The target was a D,D-heptose 1,7-bisphosphate phosphatase, or possibly one domain of it, from an unclassified member of Candidatus Omnitrophota. The site lay toward its C-terminal end and comprised a short strand with neighboring helices and loops. The binder was a nanobody.

Target sequence: MKAVFIDRDGVINKDPVGWTQYNYVTEWKDFHFIPGALEALKILKKKGIKVIVASNQGGVNKGYYTREKLNEINNLMLEEIKKRGGEIEEVFYCIHRDEDNCDCRKPKPGMLETAAKKYGIDPKTAYFIGDAEKDVIAGKKIGCKTVLVLSGKTSLKSIENWPEKPDYVFNDLLGAVKRLTSGANFASSACGGQAKSGN

Starting nanobody: EVQLVESGGGLVQPGGSLRLSCAASGFTLGYLPMSWVRQAPGKGLEWIGRIEGLRFKDYNPSLQSLVTISRDNSKNTLYLQMNSLRAEDTATYYCAREDQYEPDGFDYWGQGTTVTVSS

Numbering is sequential along each chain and follows no antibody scheme. Every structure and outcome here was computed rather than measured, so effects on binding are at best plausible predictions.

At the start, the binder's CDR1 lay against target L156, I159, K165 and V169, while CDR2 met D167, Y168 and R179. CDR3 reached from target F170 to F186, and framework residues met the target's tail. Each candidate was made from the running best and compared with it.

## Candidate 1: D104G

The calculation favored D104G in CDR3, and it became the running best. The aspartate had only grazed target A184 and F186. Glycine stayed loosely near both and also approached S189 and A190, while binder W109 lost a backbone hydrogen bond to target N199. Removing a charge with no partner from a largely nonpolar patch may have helped, as may glycine's flexibility.

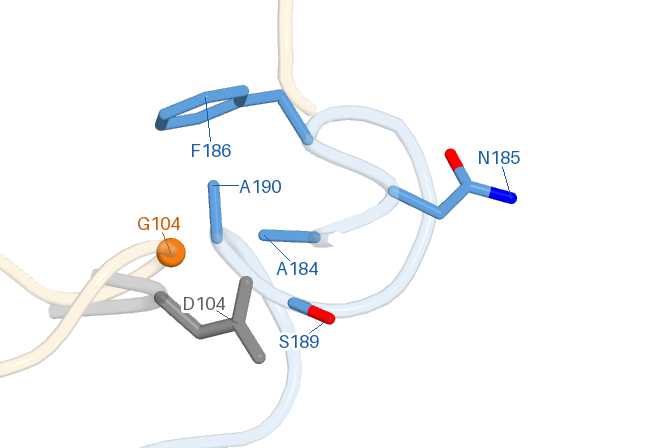
D104G, with the old residue in gray, the new in orange, and target residues including A184, F186, S189 and A190 in blue. Here and below, any dashes link polar atoms that lie close in one sampled model; the description keeps to bonds found in a majority of the models.

## Candidate 2: G53I/P103Y

G53I/P103Y, spanning CDR2 and CDR3, was strongly disfavored. Binder G53 had sat at the edge of target D167 and Y168, and P103 had rested against K178 and S182. Afterward the nanobody could not be placed reliably. Both mutations added bulk and replaced residues that shape a loop's backbone, so either or both could have been responsible.

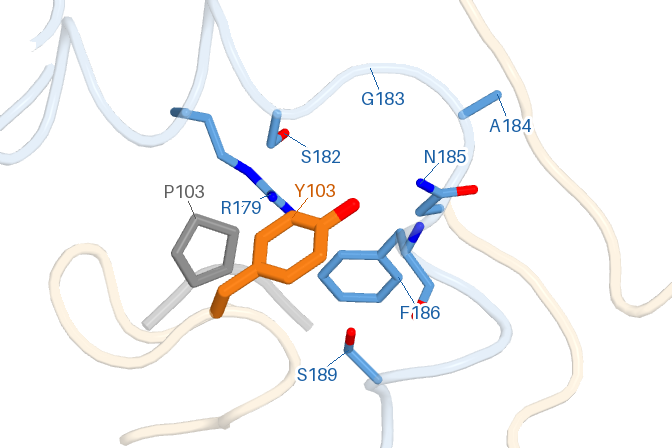
P103Y among target residues including R179, S182 and F186.

## Candidate 3: F56H

F56H in CDR2 was disfavored by the calculation. Phenylalanine had covered target D167 and Y168, whereas histidine reached only Y168. New contacts elsewhere, including a salt bridge from binder D58 to target R179, did not compensate. The smaller, more polar ring was probably a poorer cover for this surface.

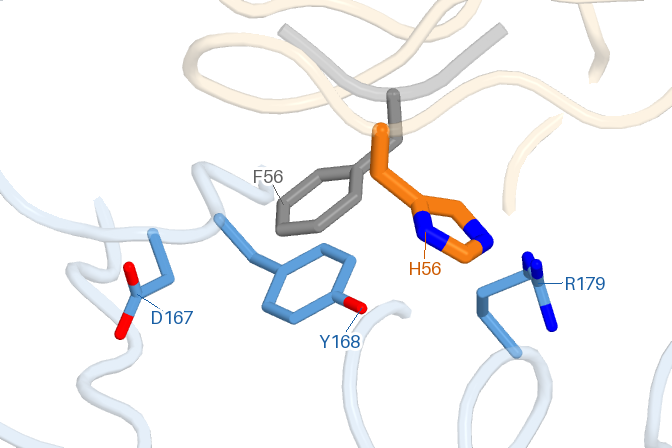
F56H with target D167, Y168 and R179.

## Candidate 4: Y31V

The calculation heavily disfavored Y31V in CDR1. Tyrosine had nestled against target I159 and V169, and with valine no dependable arrangement of the complex emerged. Valine is hydrophobic but short, so it presumably could not fill the space that the aromatic ring had occupied.

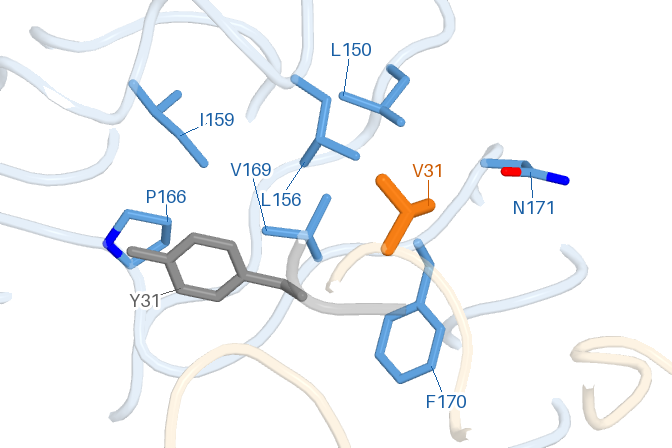
Y31V laid onto the earlier design's pose, near target I159, P166 and V169.

## Candidate 5: F56S

F56S in CDR2 came out disfavored. Serine kept neither of the ring's contacts with target D167 and Y168, although binder N73 gained a hydrogen bond to target E160. Together with the histidine result, this suggested that the position benefited from a broad nonpolar face.

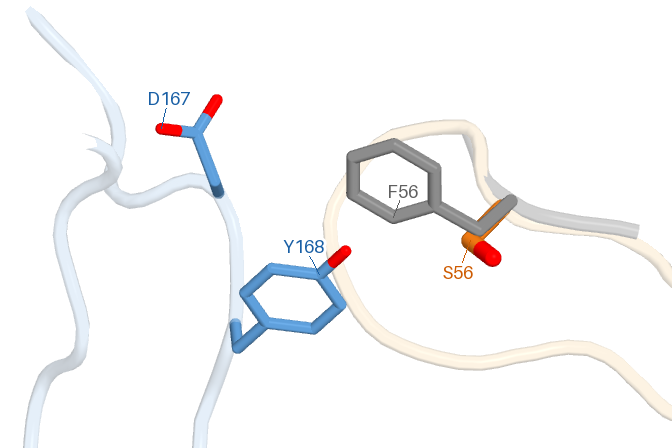
F56S beside target D167 and Y168.

## Candidate 6: E98I

E98I, at the base of CDR3, was disfavored. Glutamate had lain against target F186, but isoleucine found no lasting partner and the nanobody shifted. Binder P33 gained contact with target F170, while F56 left D167 and Y168 and P103 left K178. A hydrophobic residue might seem a natural neighbor for phenylalanine, but branching near the backbone may have disturbed the loop.

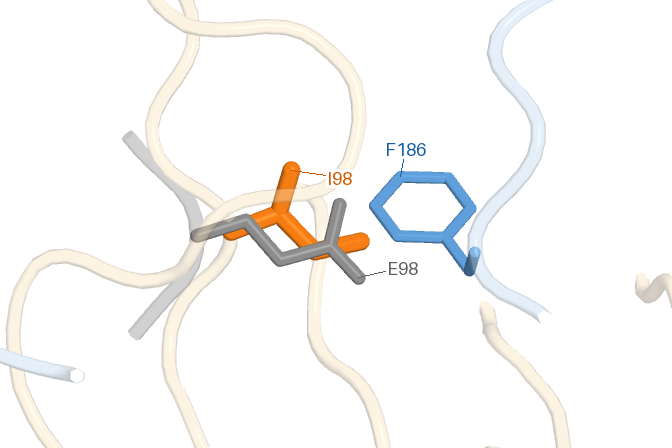
E98I next to target F186.

## Candidate 7: T28L

T28L in CDR1 was favored, making D104G/T28L the running best. Threonine had touched target L156, whereas leucine leaned on the adjacent K157. Lysine has a long hydrocarbon stem beneath its charge, which plausibly suited the longer, nonpolar side chain.

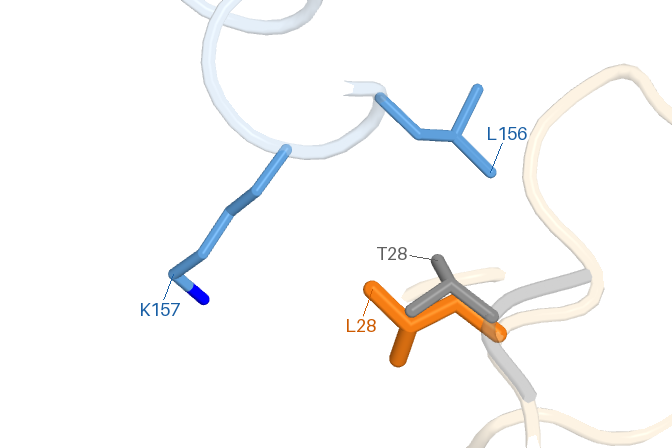
T28L beside target L156 and K157.

## Candidate 8: Q100E

The calculation disfavored Q100E in CDR3. Glutamine had contacted target F170 and N171, hydrogen bonding to both the backbone and the side chain of N171. Glutamate kept the packing and the backbone bond and reached G175, but it lost the side-chain bond and brought a negative charge close to target D172. Elsewhere, binder Y31 gained contacts with target P166 through Y168, and L32 left L156. Since the two side chains are nearly the same shape, charge repulsion was a likely cause.

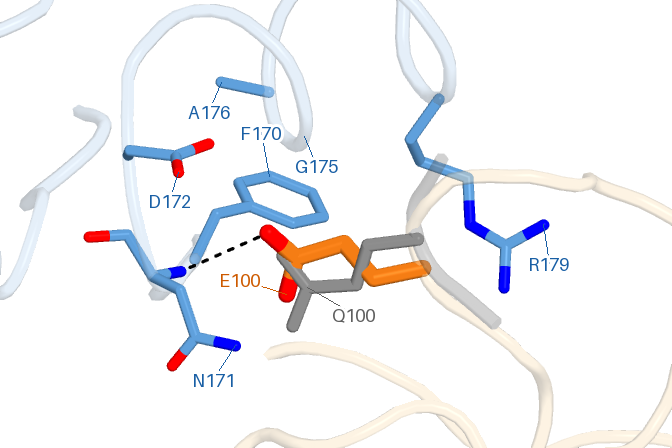
Q100E with target F170, N171, D172 and G175.

## Candidate 9: G30L

G30L in CDR1 was neither favored nor disfavored, and the running best stayed as it was. Glycine had only brushed target L156, while leucine settled against L156 and E160. Added contact with this helix was not enough by itself to improve the design.

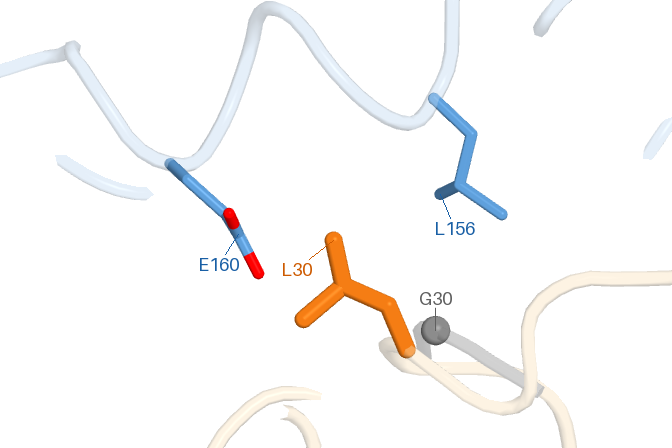
G30L beside target L156 and E160.

## Candidate 10: Y101E

Y101E in CDR3 was sharply disfavored by the calculation. Tyrosine had lain across target D172, L174 and G175, hydrogen bonding to D172 and, through its backbone, to K178. The mutant had no trustworthy placement. Glutamate probably did double harm, removing the ring and setting one acid beside another.

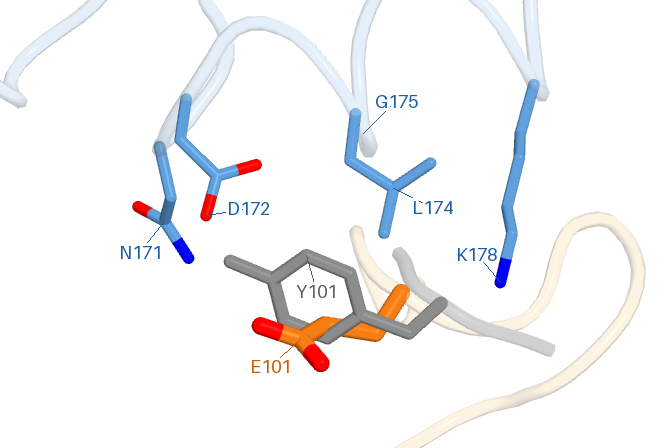
Y101E among target D172, L174, G175 and K178.

## Candidate 11: G104H

With G104H in CDR3, the design was disfavored. Glycine had no persistent target contact in the running best, whereas histidine met target F186 and S189. Other contacts appeared, including a backbone hydrogen bond between binder F106 and target Q194, but L32 left target L156 and Q100 lost its bond to the N171 side chain. The contacts alone did not explain the result, though the loop may have accommodated a side chain poorly.

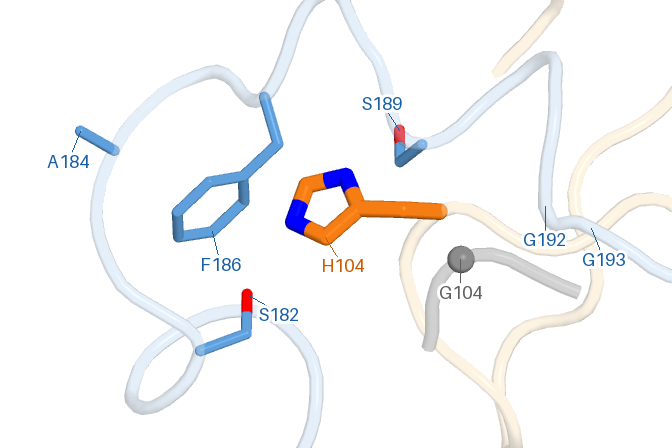
G104H near target S182, A184, F186 and S189.

## Candidate 12: G30L/Q100E

The pair G30L/Q100E was disfavored. Leucine again met target L156 and E160, and glutamate again sat near target D172 without the bond to the N171 side chain. Binder Y31 gained contacts with target P166 and Y168, while L32 lost L156. Given the two single mutants, Q100E was the probable liability.

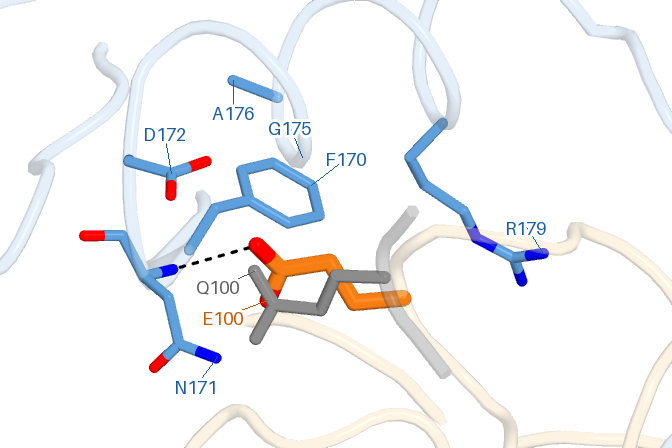
The Q100E mutation of this pair, with target F170, N171 and D172.

## Candidate 13: G30L/L32A

The calculation favored G30L/L32A in CDR1, and both mutations entered the running best. Binder L30 lay against target L156 and E160, while alanine gave up the contact that L32 had made with L156. The nanobody shifted, and Y31 gained contact with target P166 and D167 and a hydrogen bond to the P166 backbone. Binder Q100 lost its bond to the N171 side chain, evidently a tolerable cost.

Because G30L alone had been neutral, L32A made the difference in this background. Trimming it may have let the loop settle while L30 covered the helix. L32A was never tried alone, so whether it needed L30 remained unknown.

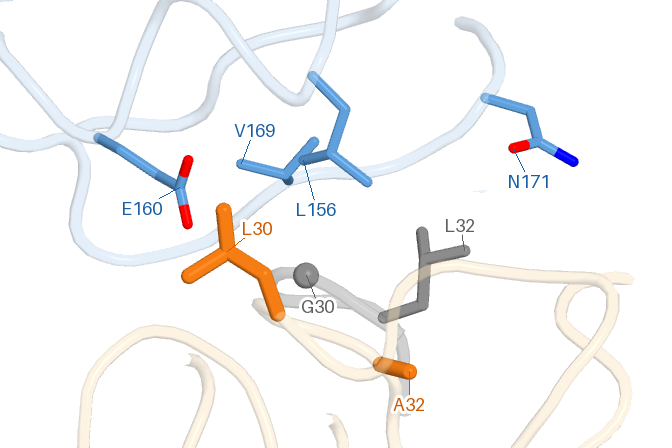
G30L/L32A with target L156, E160, V169 and N171.

## Candidate 14: G104S

G104S in CDR3 was disfavored by the calculation. By now the glycine backbone was hydrogen bonded to target S189. Serine lost that bond and only skimmed A184, F186 and S189, although binder E98 gained a salt bridge to target R179. Aspartate, histidine and serine had all fared worse than glycine, which pointed to backbone freedom or limited room more than to charge alone.

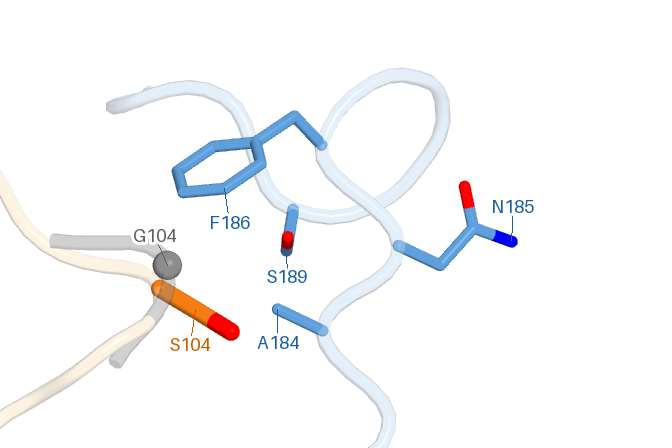
G104S near target A184, N185, F186 and S189.

## Candidate 15: Y31V

Y31V, now in the remodeled CDR1, was strongly disfavored. Tyrosine had spanned target P166 through V169 and hydrogen bonded to the P166 backbone. Valine instead touched L150 and N171 as the nanobody moved, and binder L30 lost target E160 while L54 lost its packing against D167. The large penalty in both backgrounds suggested that the tyrosine anchored this side of the interface.

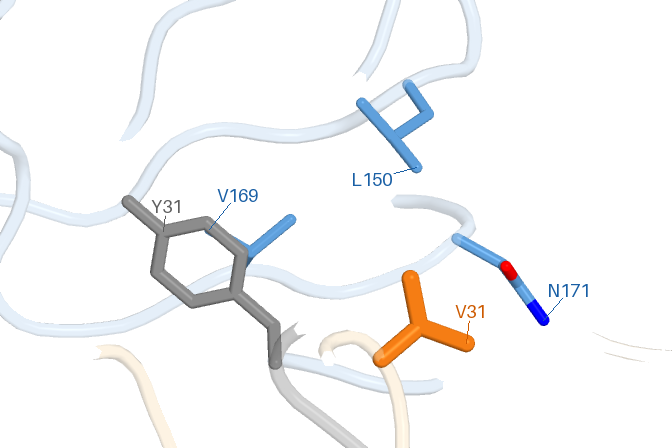
Y31V with the old binder laid onto the new pose, near target L150, V169 and N171.

## The resulting design

The overall best was candidate 13, carrying T28L/G30L/L32A/D104G. The calculation favored it greatly over the start and predicted its interface with confidence.

Final nanobody: EVQLVESGGGLVQPGGSLRLSCAASGFLLLYAPMSWVRQAPGKGLEWIGRIEGLRFKDYNPSLQSLVTISRDNSKNTLYLQMNSLRAEDTATYYCAREDQYEPGGFDYWGQGTTVTVSS

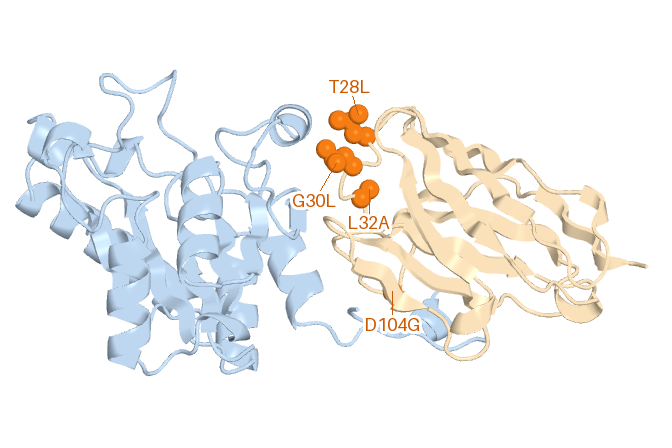
The whole final complex, with the target in pale blue, the binder in pale orange and the side chains that differ from the start as orange spheres.

## What the predictions favored

The predictions favored large aromatic side chains at three binder positions: Y31 along target P166 through V169, F56 over D167 and Y168, and Y101 against D172, L174 and G175. They preferred neutral glutamine to glutamate at 100, and glutamate to isoleucine at 98. The modelled interface also included a salt bridge from binder E52 to target R179, backbone pairing of L54 with D167, and binder W47, R50 and F106 around target F186, though none of these was varied.

At the edges, the calculation favored leucine at binder position 28, leucine at 30 together with alanine at 32, and glycine at 104. The changes it argued against were shrinking the three aromatics, placing acids near target D172, adding a side chain at 104, and introducing bulk at 53 and 103 together.